The target is the bacterial quinol monooxygenase YgiN: MVTVVAKVVANKNSIEAVKAELLKLVAPTRKEAGCIEYRLHQDNTDPATFIFYENWESMEHLGQHMESPHFKAYIAAVDGLVADKTVHLMTEL

The starting binder is a nanobody, numbered sequentially along its chain: QVQLVESGGGLVQAGGSLRLSCAASRRIDDKYAMAWFRQAPGKEREFVAKINWIVNRITYGDSVKGRFTISRDKGKNTVYLQMDSLKPEDTAVYYCAAGDWYYAGTGASNYDYWGQGTQVTVSS

Predicted structure:
């Protein structure tokens, strides 16, 4: 099982645009082979901060997700709208 | 901060082969997708190939698929582009680029670090 924590911080003037694009990812991603969990969160204090919590059956499935039309569309759509992006590949203790 | 240095460019006849190298100043296999882009005079940068070590994925641009091979050297911070069956239209400055392994796609804006480029010229 592969756990991903992905954080996206929108530019102040792009919060709603980024949020809309992130929300578009949720349903198609949950239908992918090997998607165990895919949950989008917005920070309660900073509305520009968003976090995906993701669990995948394998690195292979995560790789397939990253090549999906919906993921590629998201990357293109938020280009120039995001102030910060981080990702953590995690192991549950 | 990653510094990237390309080498191996030059003049080659059509149908020939050339191998480009990209040396990174730090470890790249735990954080970055590595890519090659090219730019011919008067054109925008074109995606050539990407290698993502973390998810074991390689992606090629349509114009080079089947002719070019991207690879890396185990234990080194070096990425290679083997270019076979070269055509005059492959003439360009070739750039090595590094972006976040999760977020870097095929667009040049997805990449944070760039080399200075190496010229490849394919004569007829």

The site spans a helical stretch of the target, including Leu62, Met66 and Phe71, and neighboring strands bearing Val4, Val8 and Val87. The binder meets it with CDR2 (Lys50, Val55, Arg57) and CDR3 (Trp101, Tyr102, Tyr103, Ser109). All structures and binding outcomes here are computed, not measured. Below, edited residues belong to the binder and their contact partners to the target.

The first mutant changes threonine 106 to serine and asparagine 110 to histidine, both in CDR3. Thr106 has no steady partner, and Asn110 grazes Ile75 and Asp79. The prediction is parity in affinity with the starting design, which remains the running best. His110 rests on Ile75 to no evident benefit, while Ser106 finds no lasting contact.

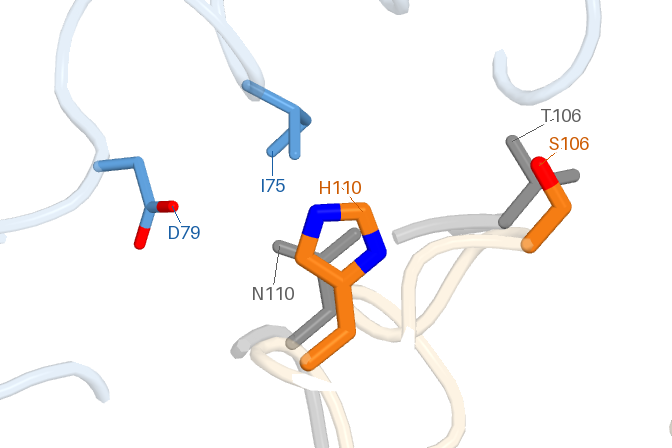
Asparagine 110 to histidine and threonine 106 to serine near Ile75 and Asp79, with old side chains gray, new ones orange and target residues blue. These views use one predicted model apiece and draw its polar contacts as dashes; the text goes by what most predictions agree on, which may be fewer bonds.

Next come tyrosine 103 to methionine and serine 109 to tyrosine. Tyr103 lies against Val8, Lys85, Thr86 and Val87 and hydrogen-bonds to the Thr86 backbone; Ser109 hydrogen-bonds to Asp79. The pair seems to diminish predicted affinity greatly. Met103 reaches only Lys85, and Tyr109 touches Asp79 without the bond. Either loss could be responsible.

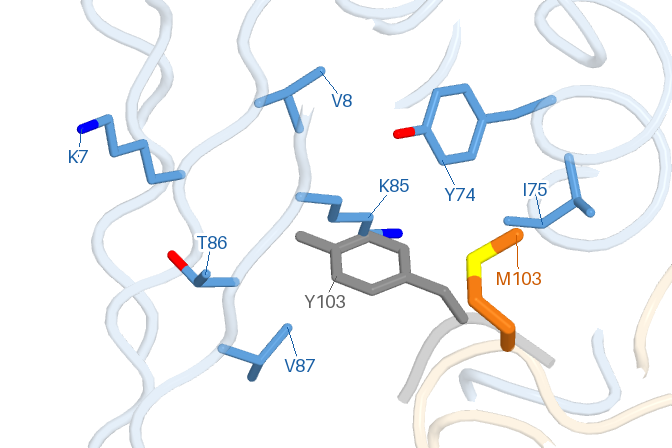
Tyrosine 103 to methionine near Val8, Lys85 and Val87.

Another mutant combines tyrosine 103 to phenylalanine, serine 109 to alanine and asparagine 110 to arginine, at positions facing the strands, Asp79 and Ile75. The running best is expected to be the better binder. Phe103 loses Val8 and Thr86, and Ala109 cannot bond to Asp79. A salt bridge from Arg110 to Asp79 apparently fails to compensate.

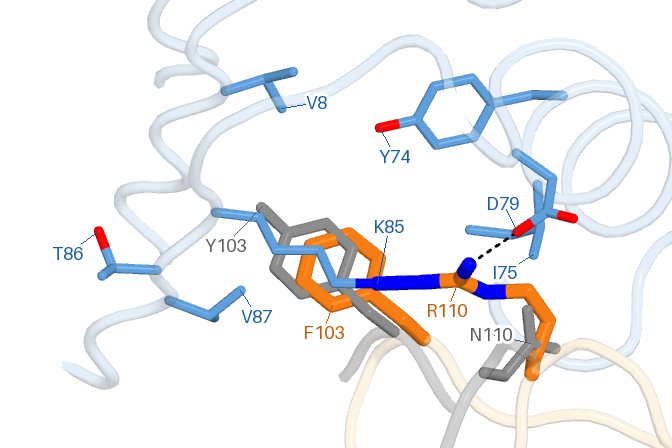
Tyrosine 103 to phenylalanine and asparagine 110 to arginine near Ile75, Asp79 and Lys85.

Threonine 106 to leucine alters a residue with no steady partner. The binder shows a predicted gain in affinity, and this mutant becomes the running best. Leu106 has no steady partner either, so contacts do not explain the gain.

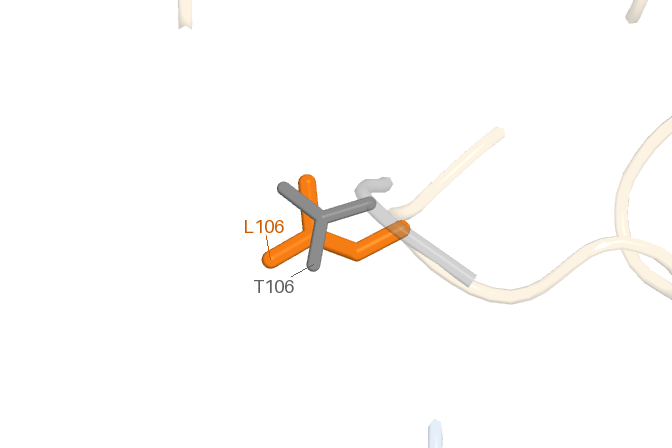
Threonine 106 to leucine, with no target residue close enough to draw.

Tyrosine 103 to aspartate is paired with serine 109 to valine. Tyr103 now bonds to the backbone of both Lys7 and Thr86, while Ser109 still holds Asp79. These edits seem to lower modelled affinity. The binder shifts, Asp103 forms a salt bridge with Lys85, and Val109 meets Lys72, Ile75 and Ala76. These contacts probably cannot replace the ring's packing and the hydrogen bonds.

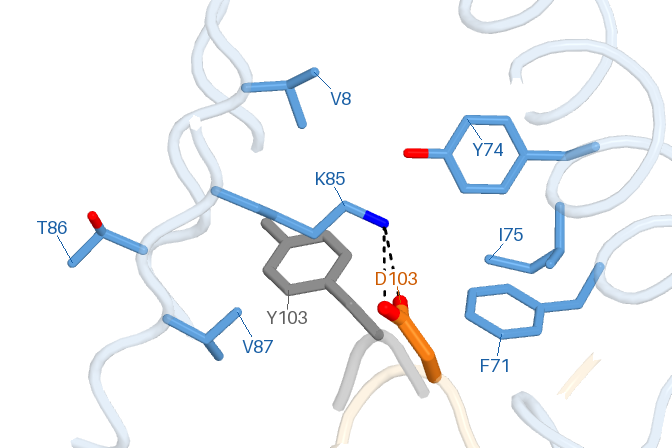
Tyrosine 103 to aspartate near Val8, Ile75 and Lys85.

Isoleucine 54 to leucine in CDR2 comes with glycine 107 to leucine in CDR3. Ile54 only brushes Met59 and Leu89, and Gly107 has no regular contact. The running best is predicted to be outperformed, so both edits are carried forward. Leu54 settles against Met59 and Leu89, and Leu107 against Ala76 and Asp79. Either patch of added packing may supply the gain.

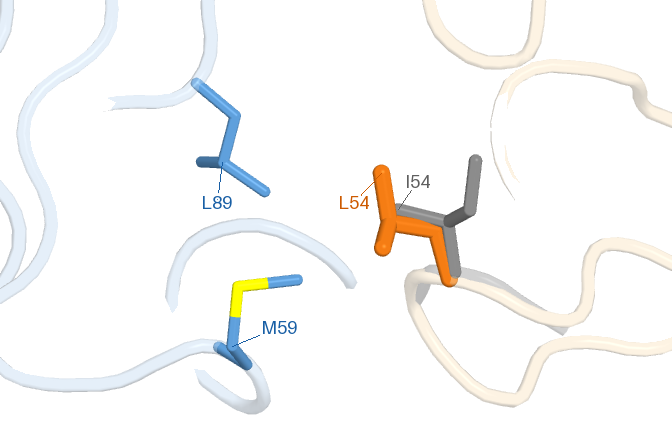
Isoleucine 54 to leucine beside Met59 and Leu89.

The next edits are arginine 57 to methionine and tyrosine 103 to isoleucine. Arg57 forms a salt bridge with Glu60 and lies against Gly63 and Glu67; Tyr103 covers the strands. A large loss in affinity is predicted. No reliable binding arrangement emerges, and the two edits cannot be judged separately.

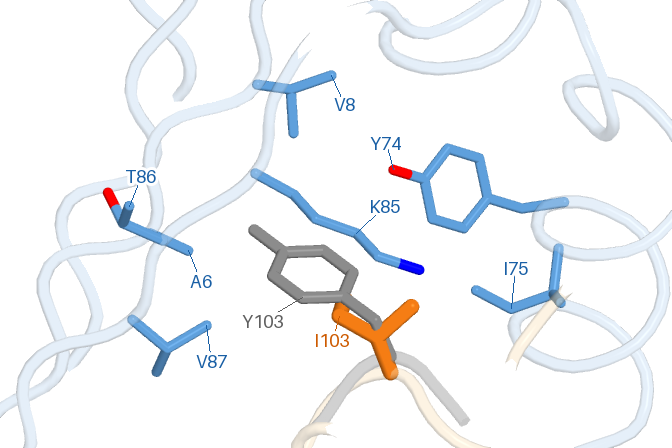
Tyrosine 103 to isoleucine near Val8, Tyr74 and Val87.

Isoleucine 58 to threonine, tyrosine 103 to tryptophan and glycine 105 to serine are made together. Ile58 has no steady partner, Tyr103 sits on the strands, and Gly105 skims Ile75. Predicted affinity seems intact, and the running best stays. Trp103 gives up the backbone bonds but adds Ala6, Tyr74 and Ile75 to tyrosine's packing partners, perhaps an even trade. Ser105 also meets Ile75.

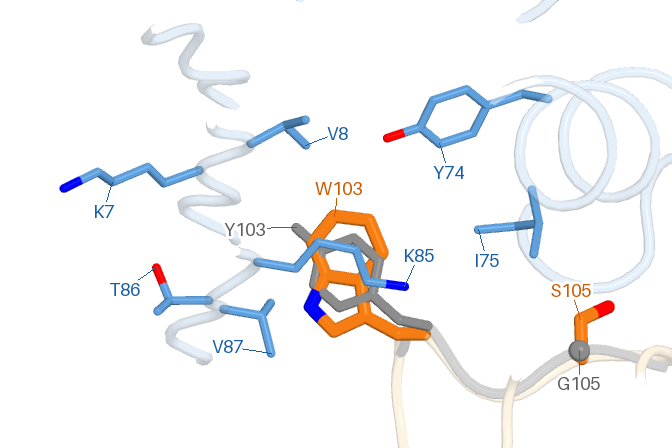
Tyrosine 103 to tryptophan and glycine 105 to serine near Val8, Tyr74 and Ile75.

Tryptophan 101 to phenylalanine changes a CDR3 residue nestled against Leu62, Met66 and Val87. The running best is predicted to bind better than this mutant. Phe101 picks up Leu89 but loses Leu62, and the binder's Leu54 leaves Met59. The smaller ring probably fills this hydrophobic patch less well.

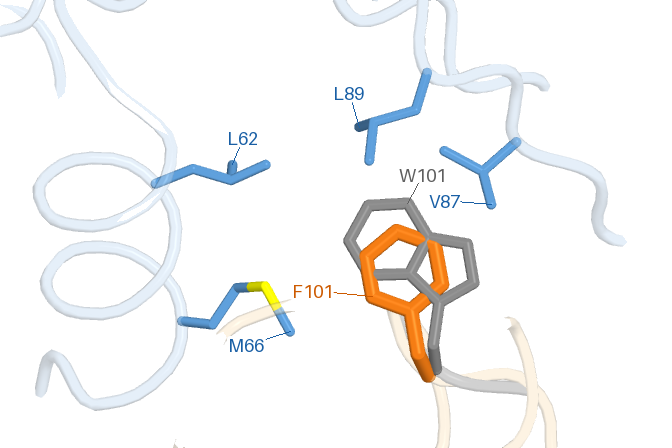
Tryptophan 101 to phenylalanine among Leu62, Met66, Val87 and Leu89.

Valine 55 to isoleucine adds a carbon to a CDR2 residue touching Leu62, Gly63 and Met66. Computed affinity is on a par with the running best, which is retained. Ile55 keeps Gly63 and Met66 but not Leu62, suggesting that the extra bulk is tolerated without being useful.

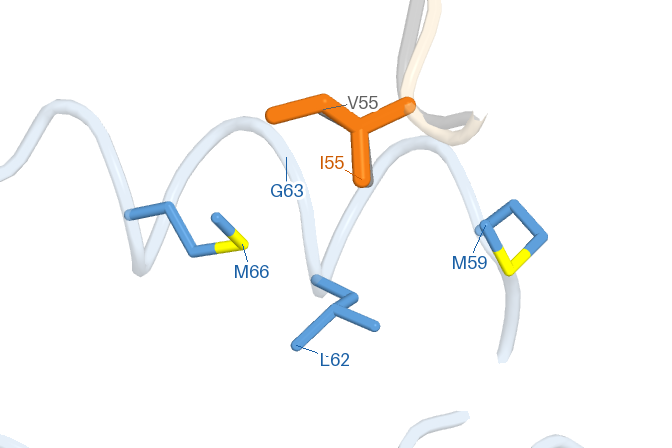
Valine 55 to isoleucine beside Leu62, Gly63 and Met66.

Arginine 57 to glutamine is combined with leucine 107 to phenylalanine. Arg57 pairs with Glu60, and Leu107 leans on Ala76 and Asp79. The edits seem to cut predicted affinity sharply. Gln57 retains only Gly63 and Phe107 only Ala76, while the binder's Tyr103 loses Val8. Thinner packing is a plausible cause, though neither edit is isolated.

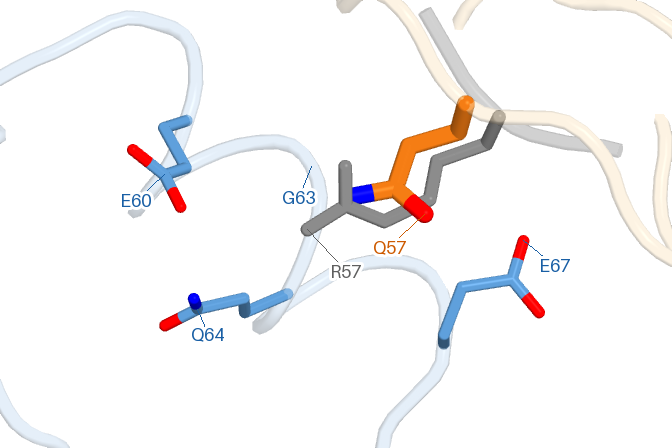
Arginine 57 to glutamine near Glu60, Gly63 and Glu67.

Tyrosine 103 to glutamate is made alone, at the position covering Val8 and Lys85 through Val87. The running best is expected to be by far the better binder. The mutant finds no dependable placement. Despite the nearby Lys85, this largely nonpolar surface probably suits a broad ring better than a carboxylate, which is costly to bury.

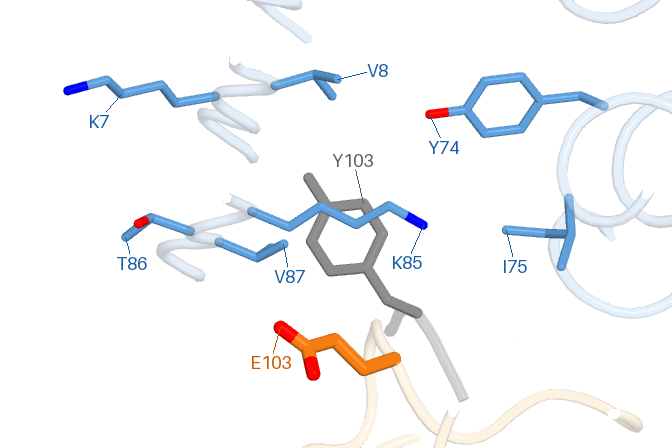
Tyrosine 103 to glutamate near Val8, Lys85 and Val87.

Arginine 57 to lysine and serine 109 to tyrosine replace the partners of Glu60 and Asp79. The binder shows a steep predicted loss in affinity. Lys57 keeps its charge but touches only Gly63, and Tyr109 makes no bond to Asp79. The binder's Tyr102 and Tyr103 also lose strand contacts, hinting at a displaced CDR3.

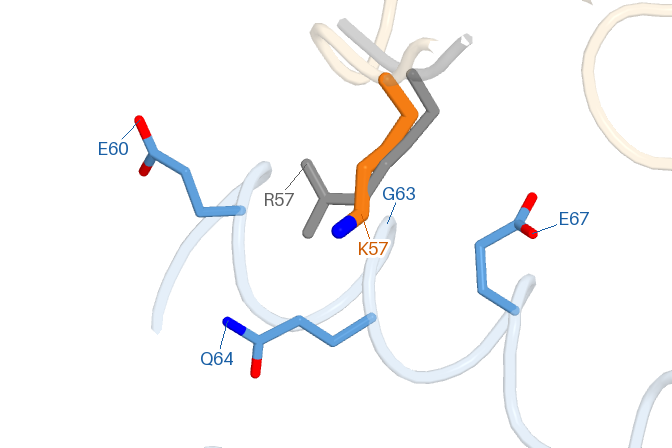
Arginine 57 to lysine near Glu60, Gly63 and Glu67.

Serine 109 to tyrosine by itself tests the residue that bonds to Asp79. It seems to diminish modelled affinity severely. Tyr109 lies on Ala76 and Asp79 without bonding, the binder's Tyr102 leaves Ala6, and its Tyr103 loses the Lys7 backbone. The bulky ring likely unsettles the loop, and this edit could account for both earlier losses that included it.

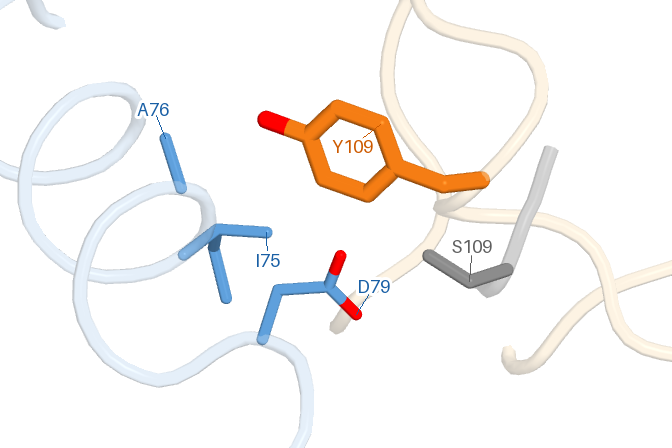
Serine 109 to tyrosine near Ile75, Ala76 and Asp79.

Tyrosine 102 to histidine comes with asparagine 110 to arginine. Tyr102 sits among Val4, Ala6, Met66, Phe71 and Val87 and hydrogen-bonds to Glu54; Asn110 now bonds to Asp79. The running best is predicted to bind far better, and the mutant has no trustworthy bound structure. A smaller, more polar ring may suit Tyr102's pocket poorly, but Arg110 could share the blame.

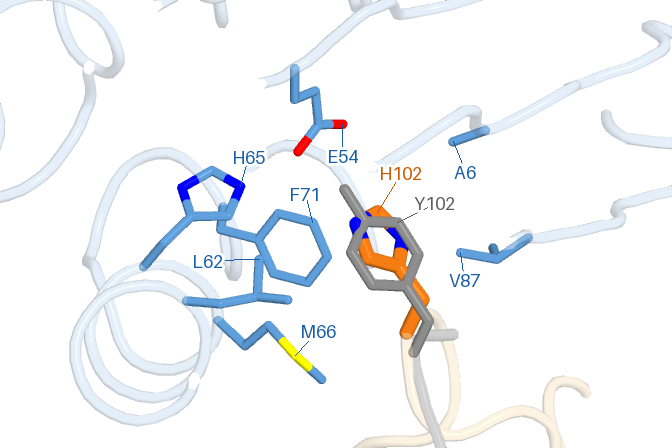
Tyrosine 102 to histidine near Glu54, Met66 and Phe71.

Tyrosine 103 to arginine, glycine 105 to aspartate and serine 109 to aspartate put charges at positions facing the strands, Ile75 and Asp79. A large drop in affinity is computed, with no convincing complex. Charge against nonpolar surface and repulsion between Asp109 and the target's Asp79 are both possible causes.

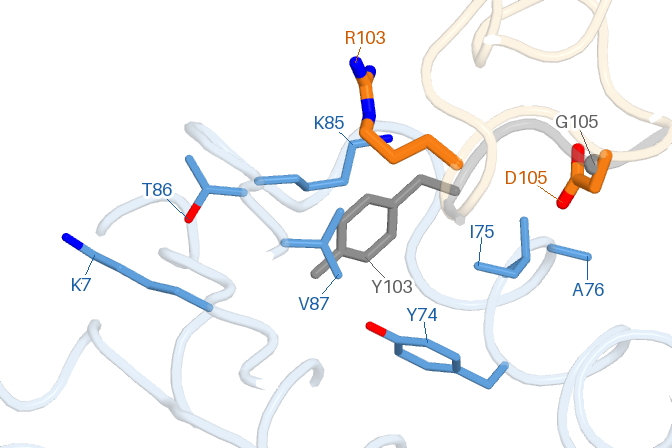
Tyrosine 103 to arginine and glycine 105 to aspartate, laid onto the earlier design's pose near Ile75 and Lys85.

Arginine 57 to threonine joins isoleucine 58 to threonine and tyrosine 103 to tryptophan. Arg57 pairs with Glu60, Ile58 has no steady partner, and Tyr103 lies on the strands. The edits seem to enhance predicted affinity, and all are carried forward. Thr57 keeps Gly63 and Glu67, Thr58 grazes Glu67, and the binder's Thr59 now packs there too. Trp103 again spreads from the strands to Tyr74 and Ile75. The Glu60 salt bridge appears dispensable here. The earlier mutant with Thr58 and Trp103 only tied, but it had both Arg57 and Ser105, so no single edit earns the credit.

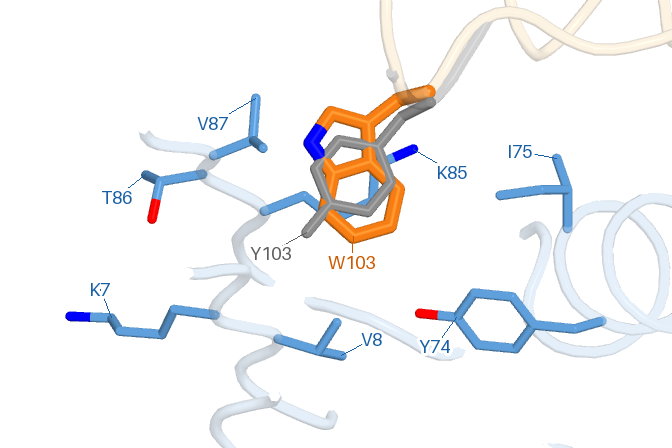
Tyrosine 103 to tryptophan near Val8, Tyr74, Ile75 and Val87.

Tryptophan 103 to histidine is paired with leucine 107 to isoleucine. Trp103 spans strands and helix, and Leu107 rests on Ala76 and Asp79. The running best is expected to remain much the better binder. No credible pose is found; histidine may be too small and polar for this surface, although Ile107 may also contribute.

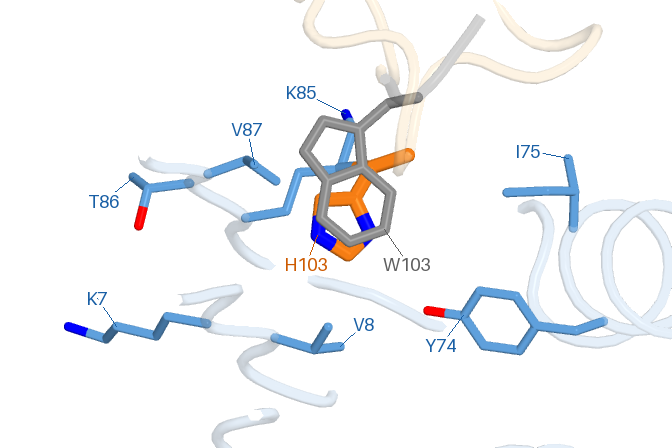
Tryptophan 103 to histidine near Val8, Tyr74 and Val87.

The overall best carries Leu54, Thr57, Thr58, Trp103, Leu106 and Leu107, and is predicted to bind far better than the starting design: QVQLVESGGGLVQAGGSLRLSCAASRRIDDKYAMAWFRQAPGKEREFVAKINWLVNTTTYGDSVKGRFTISRDKGKNTVYLQMDSLKPEDTAVYYCAAGDWYWAGLLASNYDYWGQGTQVTVSS

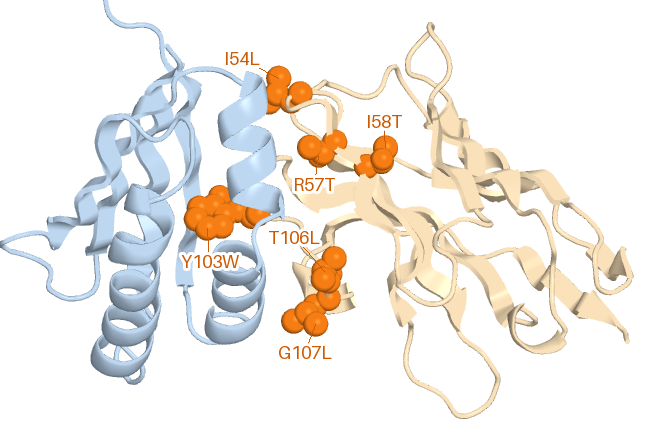
The final complex, with the target pale blue, the binder pale orange and side chains that differ from the start as orange spheres.

Against this target, the predictions favor three large aromatics in the binder's CDR3: tryptophan at 101 on Leu62, Met66 and Val87; tyrosine at 102, bonding to Glu54 from a nonpolar pocket; and tryptophan or tyrosine at 103, reaching Val8 and Thr86. They favor a small hydrogen-bond donor at 109 facing Asp79, which the binder's Asn110 also engages. Around this core, the best design places leucines at 54 and 107, valine at 55 (isoleucine is tolerated), and threonines at 57 and 59 against Glu67. Leucine at 106 helps for reasons the contacts do not reveal. The predictions argue against smaller rings at 101 through 103, charged or aliphatic side chains at 103, bulk at 109, and trading broad packing for a salt bridge.